# Editing a minibinder against an AbiEii toxin

The target is the nucleotidyl transferase AbiEii toxin of a type IV toxin-antitoxin system from Betaproteobacteria.

Target sequence: MKTSNLVNAYVLPNLFYELMFLEERIDLDRQDWSDQKCVDKIIQEAVLPRFSAFTVETKTVVRNTLRYLLATQGESSEMWDIVWQASSAPIPTPHGVRSFVQRSYELLFGEEPLPLAEELQSYNVNHEMQLANRLN

Starting binder, the first parent sequence: SEEDKEFIKKVDGFAIQLLMYVDLFPMPEEDRKEILDSVEYMKKHFLVPEPSDENKRQFARMEKHLKKIALRAVEAAKQ

Folding the sequences together gives this model.
């Protein structure tokens, strides 16, 4: 399967998988989840290390997917609920799941320009879960 | 009800996560079988239109147990 232009939302539960175990490391009830510093620290400690461990192939699909979803999905999109529930993350997102995902993107890749229509059209969007689970 | 819809989403999401762990992390065959059997059980008994209060309590117990199994596999892979 060609993956260089793949978009698959189910790579995001893999990216976020450590959030399910966060209570093993911190007291979730003592966190101010509306505070960007709290959110940034969690992303830096639980999301960035997972991303760094991915193969180049998987990193590419994660980046494609983040860029595509952030460019095409508004705050109210069902896609954010699907991603978050599939991540089984026990943390509140008072600013919304999209905001958490956008901040993750910014900390991973910096502030890149939004994708142009040509880039979006170049993606192979395929949300088959088994396809994502073959990437590492 | 909205509560029932949220429960169903939570169960479905957890099942997806467990299948990911089975695919990504080596684990003893008995743990793998227990996870896979539990996913099938959850799909059959909890992904229903009107889950009972007992279903929700049972899911909470299963979730706690299965998270421990998954954590063991993740921690073993880091060794």
């Amino acid at each position: 399967m060609k993956t260089s232009n793949l978009v698959n939302a189910y790579v995001l539960p893999n990216l976020f998988y450590e959030l399910m175990f966060l209570e093993e490391r911190i007291d979730l009830d003592r966190q101010d989840w509306s505070d960007q510093k709290c959110v940034d620290k969690i992303i830096q400690e639980a999301v960035l290390p997972r991303f760094s461990a991915f193969t180049v192939e998987t990193k590419t699909v994660v980046r494609n997917t983040l860029r595509y979803l952030l460019a095409t999905q508004g705050e109210s999109s069902e896609m954010w609920d699907i991603v978050w529930q599939a991540s089984s993350a026990p943390i509140p997102t008072p600013h919304g799941v999209r905001s958490f995902v956008q901040r993750s993107y910014e900390l991973l890749f910096g502030e890149e320009p939004l994708p142009l229509a040509e880039e979006l059209q170049s993606y192979n969007v395929n949300h088959e879960m088994q396809l994502a689970n073959r990437l590492n | 009800s909205e509560e029932d819809k949220e429960f169903i989403k939570k169960v479905d999401g957890f099942a997806i996560q467990l299948l990911m762990y089975v695919d990504l992390f080596p684990m003893p065959e008995e743990d793998r079988k227990e996870i896979l059997d539990s996913v099938e059980y959850m799909k059959k008994h909890f992904l229903v239109p009107e889950p009972s209060d007992e279903n929700k309590r049972q899911f909470a117990r299963m979730e706690k147990h299965l998270k421990k199994i998954a954590l063991r596999a993740v921690e073993a892979a880091k060794q």

All structures and binding outcomes here come from computation rather than laboratory measurement.

1. Do the binder edits p.Ile16Tyr and p.Met20His weaken binding? Yes, predicted binding falls sharply. In the parent sequence's first helix, Ile16 rests against target Tyr10, Ala86 and Met129, and Met20 against target Asn14 and Asn133. Rigid rings may fit these sites poorly, but the mutant cannot be placed reliably on the target, so its contacts are unknown.

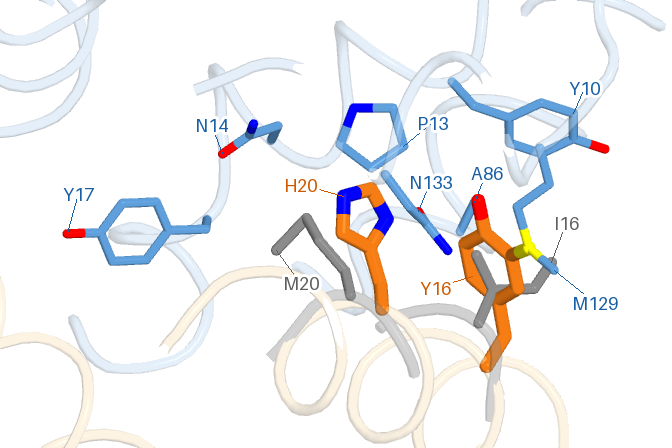
Edits p.Ile16Tyr and p.Met20His near target Tyr10, Asn14, Met129 and Asn133, with old side chains gray, new ones orange and target residues blue. These views use one predicted model apiece and draw its polar contacts as dashes; some don't hold up in repeat predictions, and the text doesn't count them.

2. Is p.Ile16Trp with p.Gln17His and p.Tyr21Trp a gain-of-affinity combination? No, it greatly reduces predicted affinity. Binder Gln17 hydrogen-bonds to the backbone of target Pro13 and Ala86, while binder Tyr21 lies against target Tyr17, Met20 and Phe21. Three bulkier side chains could crowd this helix face, though no dependable complex emerges to show it.

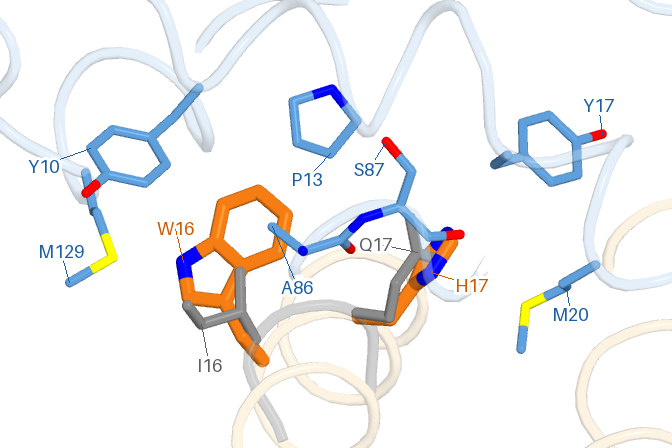
Edits p.Gln17His and p.Ile16Trp near target Tyr10, Pro13 and Ala86.

3. Do p.Ile16Leu, p.Leu71Met and p.Val74Ala improve complementarity with the target? No, modelled binding becomes much worse. In the binder's third helix, Leu71 meets target Phe21 and Glu24, and Val74 meets target Tyr17. The mutant's placement is uncertain, but all three replacements are nonpolar, suggesting that shape matters as well as hydrophobicity.

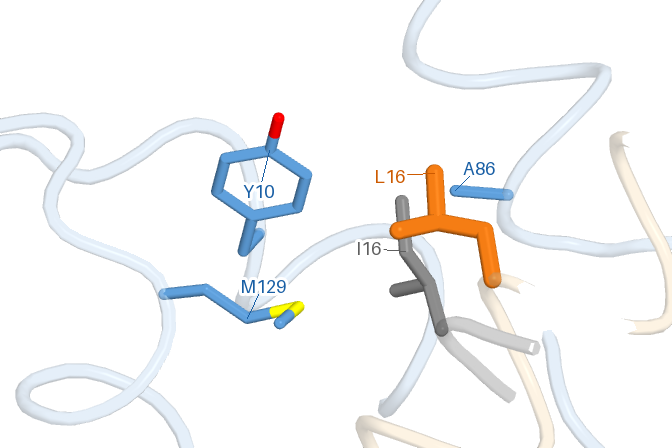
Edit p.Ile16Leu near target Tyr10, Ala86 and Met129.

4. Is it true that p.Ile16Leu and p.Leu19Glu would leave binding unaffected? No, binding is predicted to drop. Binder Leu19, in the first helix, only grazes target Met129 and Asn133. With the new contacts unresolved, either an acid at this edge or the shifted branch at binder position 16 could be responsible.

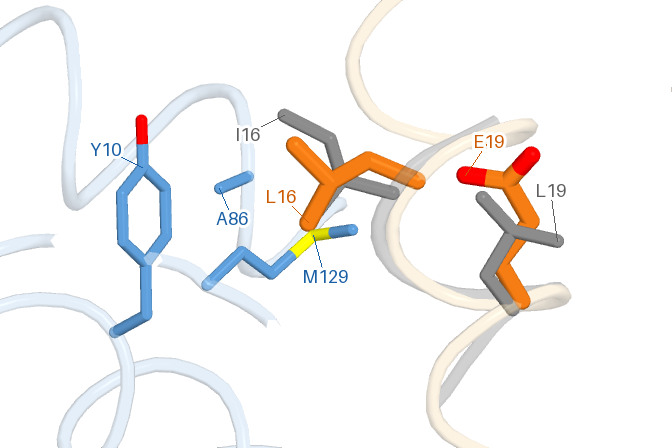
Edits p.Ile16Leu and p.Leu19Glu near target Tyr10, Ala86 and Met129.

5. Would the mutant with p.Ile16Leu, p.Leu19Asp and p.Leu71Tyr be preferred over the parent sequence? No, the parent is predicted to bind better. An acid again replaces binder Leu19, and a ring replaces the leucine facing target Phe21 and Glu24. No reliable structure explains the loss. All three mutants carrying p.Ile16Leu fall behind, but none isolates it.

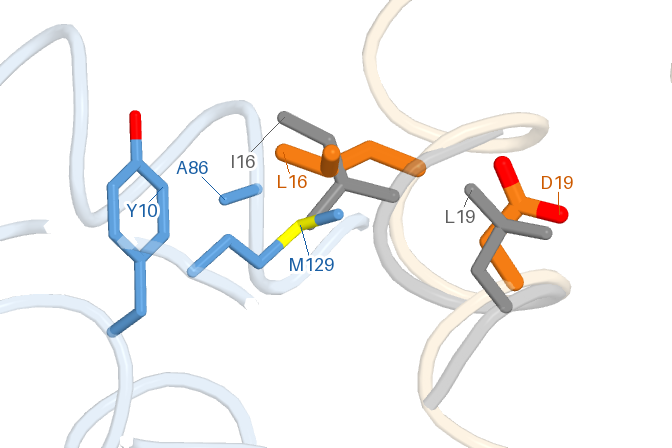
Edits p.Ile16Leu and p.Leu19Asp near target Tyr10, Ala86 and Met129.

6. Is the mutant with p.Gly13Ser and p.Gln17Arg predicted to bind more strongly? No, it appears to bind far more weakly. Binder Gly13, in the first helix, skims target Gln85, Ala86 and Ser88. There may be little room for a side chain there, or charged arginine may substitute poorly for glutamine against the target backbone. The new geometry is uncertain.

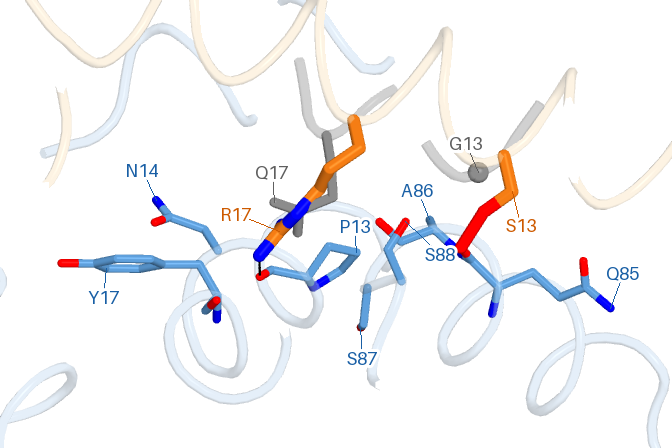
Edits p.Gln17Arg and p.Gly13Ser near target Pro13, Gln85, Ala86 and Ser88.

7. Do p.Met20Ala and p.Leu24Phe weaken binding? Yes, the prediction is that they do. Alanine probably cannot reach across target Asn14 and Asn133 as methionine does. One turn along, binder Leu24 brushes those residues and target Arg50 and Leu135. Phenylalanine may fail to compensate or may itself intrude; the mutant's position is too uncertain to tell.

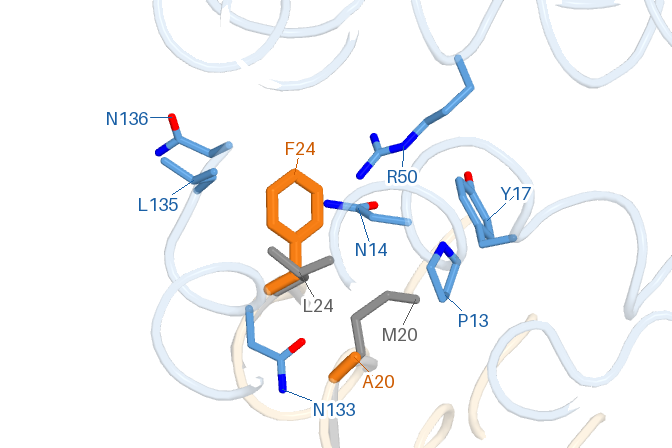
Edits p.Leu24Phe and p.Met20Ala near target Asn14, Arg50 and Asn133.

8. Do p.Lys67Phe and p.Leu71Phe bring a gain in affinity? No, computed affinity falls steeply. Binder Lys67, in the third helix, forms a salt bridge with target Glu23 and a hydrogen bond to the backbone of target Met20. Phenylalanine's ring can make neither, a plausible cost, although the mutant has no clear docking and the second ring may also interfere.

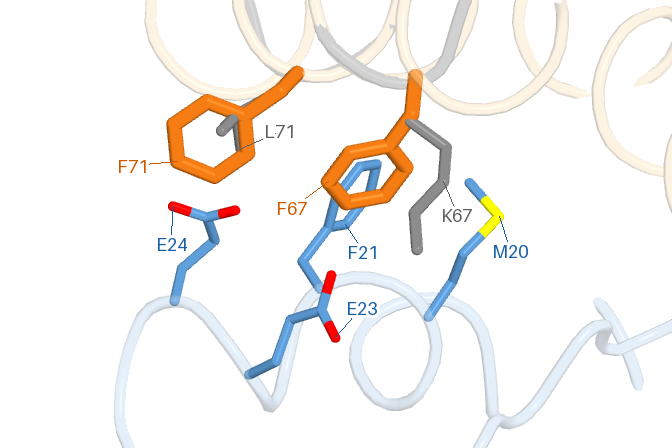
Edits p.Lys67Phe and p.Leu71Phe, overlaid on the parent's pose, near target Met20, Phe21, Glu23 and Glu24.

9. Do p.Lys5Glu and p.Leu19Lys improve complementarity at the interface? Yes, predicted binding improves, and this mutant becomes the parent sequence. The contacts do not explain why. Binder position 5, early in the first helix, has no lasting target contact before or after, and Lys19 merely grazes target Asn133. Binder Lys9 even loses its salt bridge to target Asp81, and binder Ile16 its contact with target Tyr10.

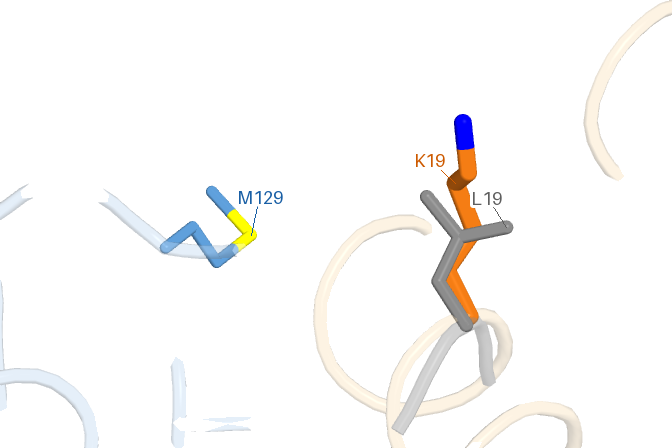
Edit p.Leu19Lys near target Met129.

10. Is it true that p.Ile16Tyr, p.Met20Tyr and p.Leu24Phe would leave binding unaffected? No, a large drop is predicted. In the new parent sequence, Ile16 contacts target Ala86 and Met129, Met20 contacts target Pro13, Asn14 and Asn133, and Leu24 contacts target Asn133. Three aromatic rings may overfill this strip, though the mutant settles into no reliable arrangement.

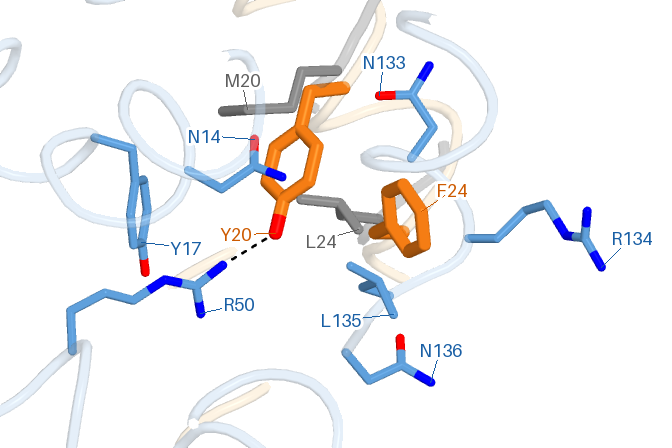
Edits p.Met20Tyr and p.Leu24Phe near target Asn14, Arg50 and Asn133.

11. Would the mutant with p.Tyr21Asp and p.Leu24Gln be preferred for engaging the target? No, the parent sequence is predicted to bind far better. Its Tyr21 covers target Tyr17, Met20 and Phe21 and hydrogen-bonds to the backbone of that tyrosine. The new contacts are unknown, but burying aspartate against this hydrophobic patch would probably be costly, and glutamine may weaken the neighbouring packing.

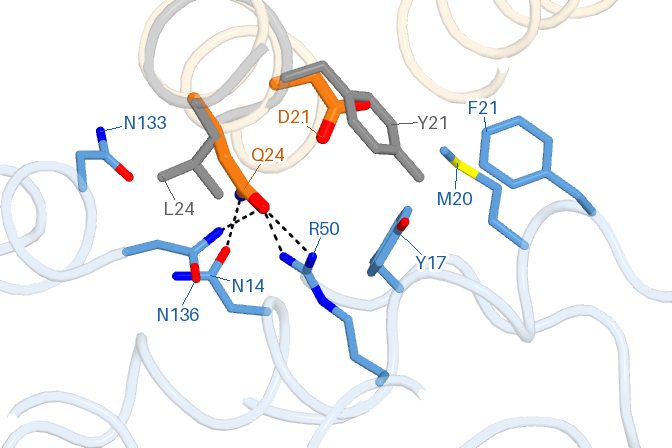
Edits p.Leu24Gln and p.Tyr21Asp near target Tyr17, Phe21 and Asn133.

12. Is the mutant with p.Gly13Lys, p.Ile16Val and p.Met20His predicted to bind more strongly? No, it appears much weaker. Lysine adds bulk where glycine skims target Ala86, valine shortens the side chain facing target Met129, and histidine replaces flexible methionine. Any could disturb the first helix's fit, and no trustworthy complex separates them.

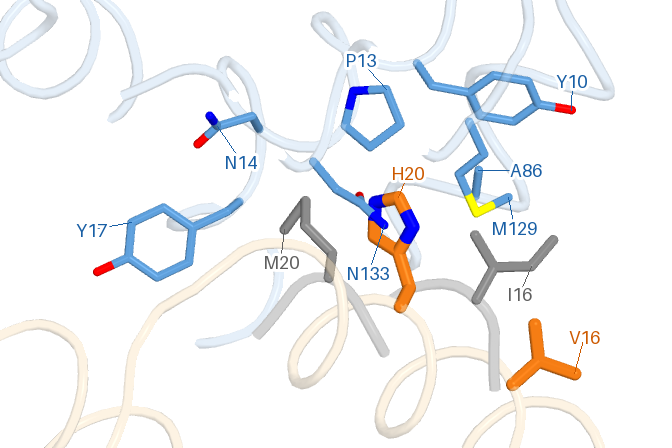
Edits p.Met20His and p.Ile16Val near target Pro13, Ala86, Met129 and Asn133.

13. Do p.Asp12Glu and p.Gln17Met weaken binding? Yes, modelled binding is far weaker. In this parent sequence, Gln17 leans on target Ser87 and Ser88, while Asp12, also in the first helix, has no persistent target contact. One edit removes a polar amide and the other lengthens an acid. Without a reliable placement, the loss remains unexplained.

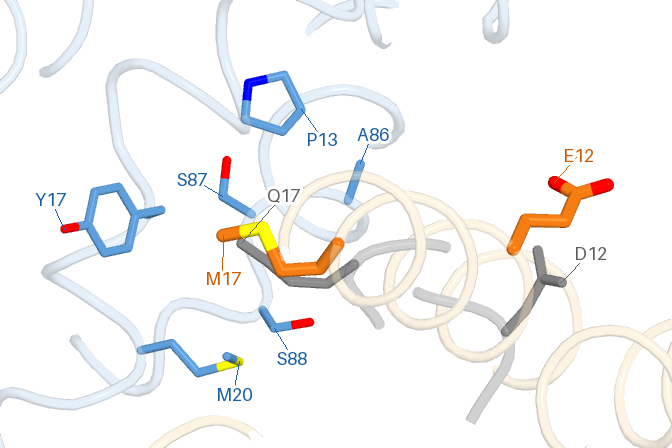
Edits p.Gln17Met and p.Asp12Glu near target Pro13, Ser87 and Ser88.

14. Is p.Lys9Ser with p.Lys67Leu a gain-of-affinity pair? No, predicted affinity is greatly reduced. Binder Lys9, in the first helix, lies against target Gln85, which serine may not reach. Leucine at binder position 67 might still touch target Met20 but cannot form the salt bridge to target Glu23. Both explanations are inferences, since the mutant's contacts are unresolved.

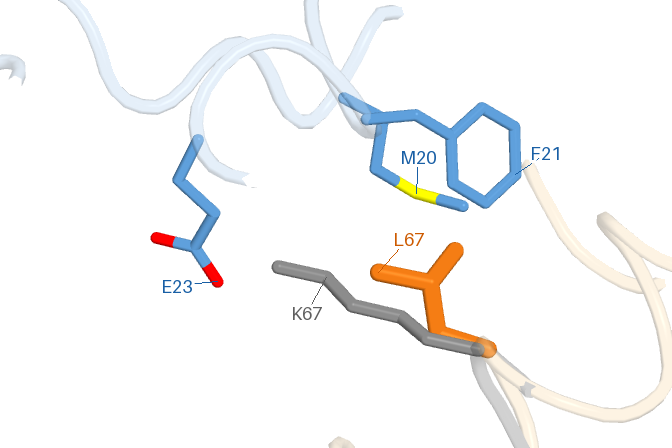
Edit p.Lys67Leu, overlaid on the parent's pose, near target Met20, Phe21 and Glu23.

15. Do p.Phe14Glu, p.Met20Leu and p.Phe25Tyr improve the fit to the target? No, computed binding worsens greatly. Binder Phe14, in the first helix, sits on target Met20, and Phe25, in the following loop, on target Tyr17. Putting a charge against methionine seems unfavorable, but with no clear docking, the branched leucine and added hydroxyl also remain suspects.

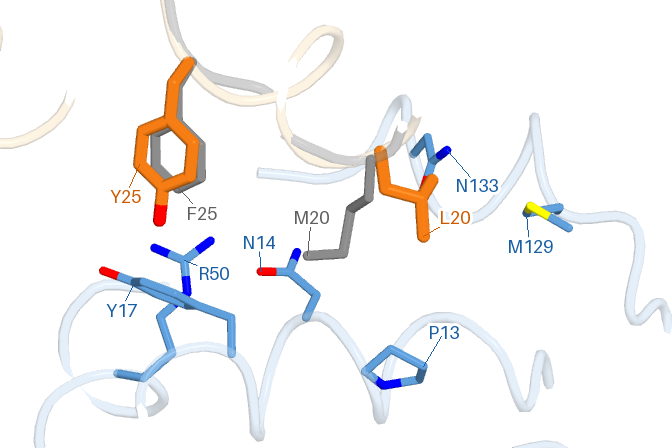
Edits p.Phe25Tyr and p.Met20Leu, overlaid on the parent's pose, near target Asn14, Tyr17 and Asn133.

16. Is it true that p.Gly13Ile, p.Met20Tyr and p.Lys67Arg would leave binding unaffected? No, binding is expected to fall sharply. Arginine keeps the charge that pairs with target Glu23, so added bulk at binder positions 13 and 20 is a plausible cause. Arginine's shape could matter too, and the mutant's placement is too doubtful to decide.

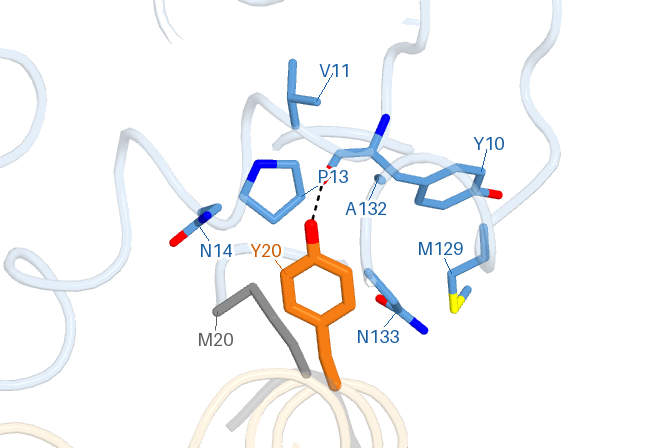
Edit p.Met20Tyr near target Pro13, Asn14, Met129 and Asn133.

17. Would the mutant with p.Gln17Met, p.Tyr21Leu and p.Lys33Arg be preferred over the parent sequence? Yes, it is predicted to bind far better, and all three edits are kept. Binder Met17 retains glutamine's contacts with target Ser87 and Ser88 and adds target Pro13, Tyr17 and Met20. Binder Leu21 still meets target Tyr17 and Phe21, but gives up target Met20 and the backbone hydrogen bond. Binder position 33, in the second helix, has no steady target contact either way. Since p.Gln17Met also occurs in the unsuccessful mutant 13, its effect seems to depend on context: perhaps the smaller Leu21 lets methionine reach the hydrophobic patch.

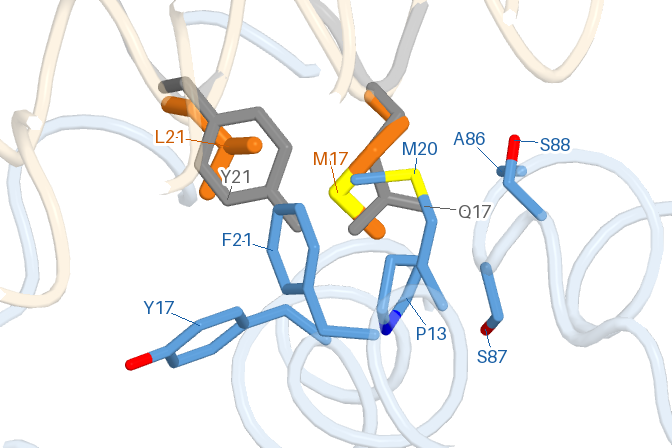
Edits p.Gln17Met and p.Tyr21Leu near target Pro13, Tyr17, Met20 and Phe21.

The best design overall is mutant 17, carrying p.Lys5Glu, p.Gln17Met, p.Leu19Lys, p.Tyr21Leu and p.Lys33Arg. Its interface is modelled confidently, and its predicted binding is far better than the starting binder's.

Final sequence: SEEDEEFIKKVDGFAIMLKMLVDLFPMPEEDRREILDSVEYMKKHFLVPEPSDENKRQFARMEKHLKKIALRAVEAAKQ

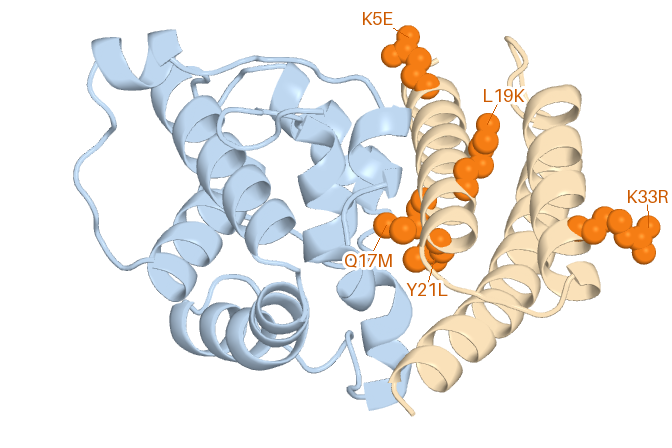
The final complex, with the target pale blue, the binder pale orange and side chains that differ from the start as orange spheres.

What does this target want from a binder? The predictions favor nonpolar cover over target Pro13, Tyr17, Met20 and Phe21. Binder Met17 and Leu21 supply it together, surrounded by Phe14, Phe25, Leu71 and Val74. Alongside, they favor medium-sized nonpolar side chains: binder Ile16 against target Ala86 and Met129, and binder Met20 and Leu24 against target Asn14 and Asn133.

Polar contacts complete the modelled interface. Binder Lys67 and Lys78 form salt bridges with target Glu23 and Glu18, respectively, binder Asp23 hydrogen-bonds to target Asn133, and binder Lys9 rests on target Gln85.

On the binder, the predictions argue against enlarging Gly13, placing rings at positions 16, 20 or 24, introducing acids at 14, 19 or 21, and removing the positive charge at 67. Every mutant combines edits, so these are patterns across designs rather than isolated effects of single residues.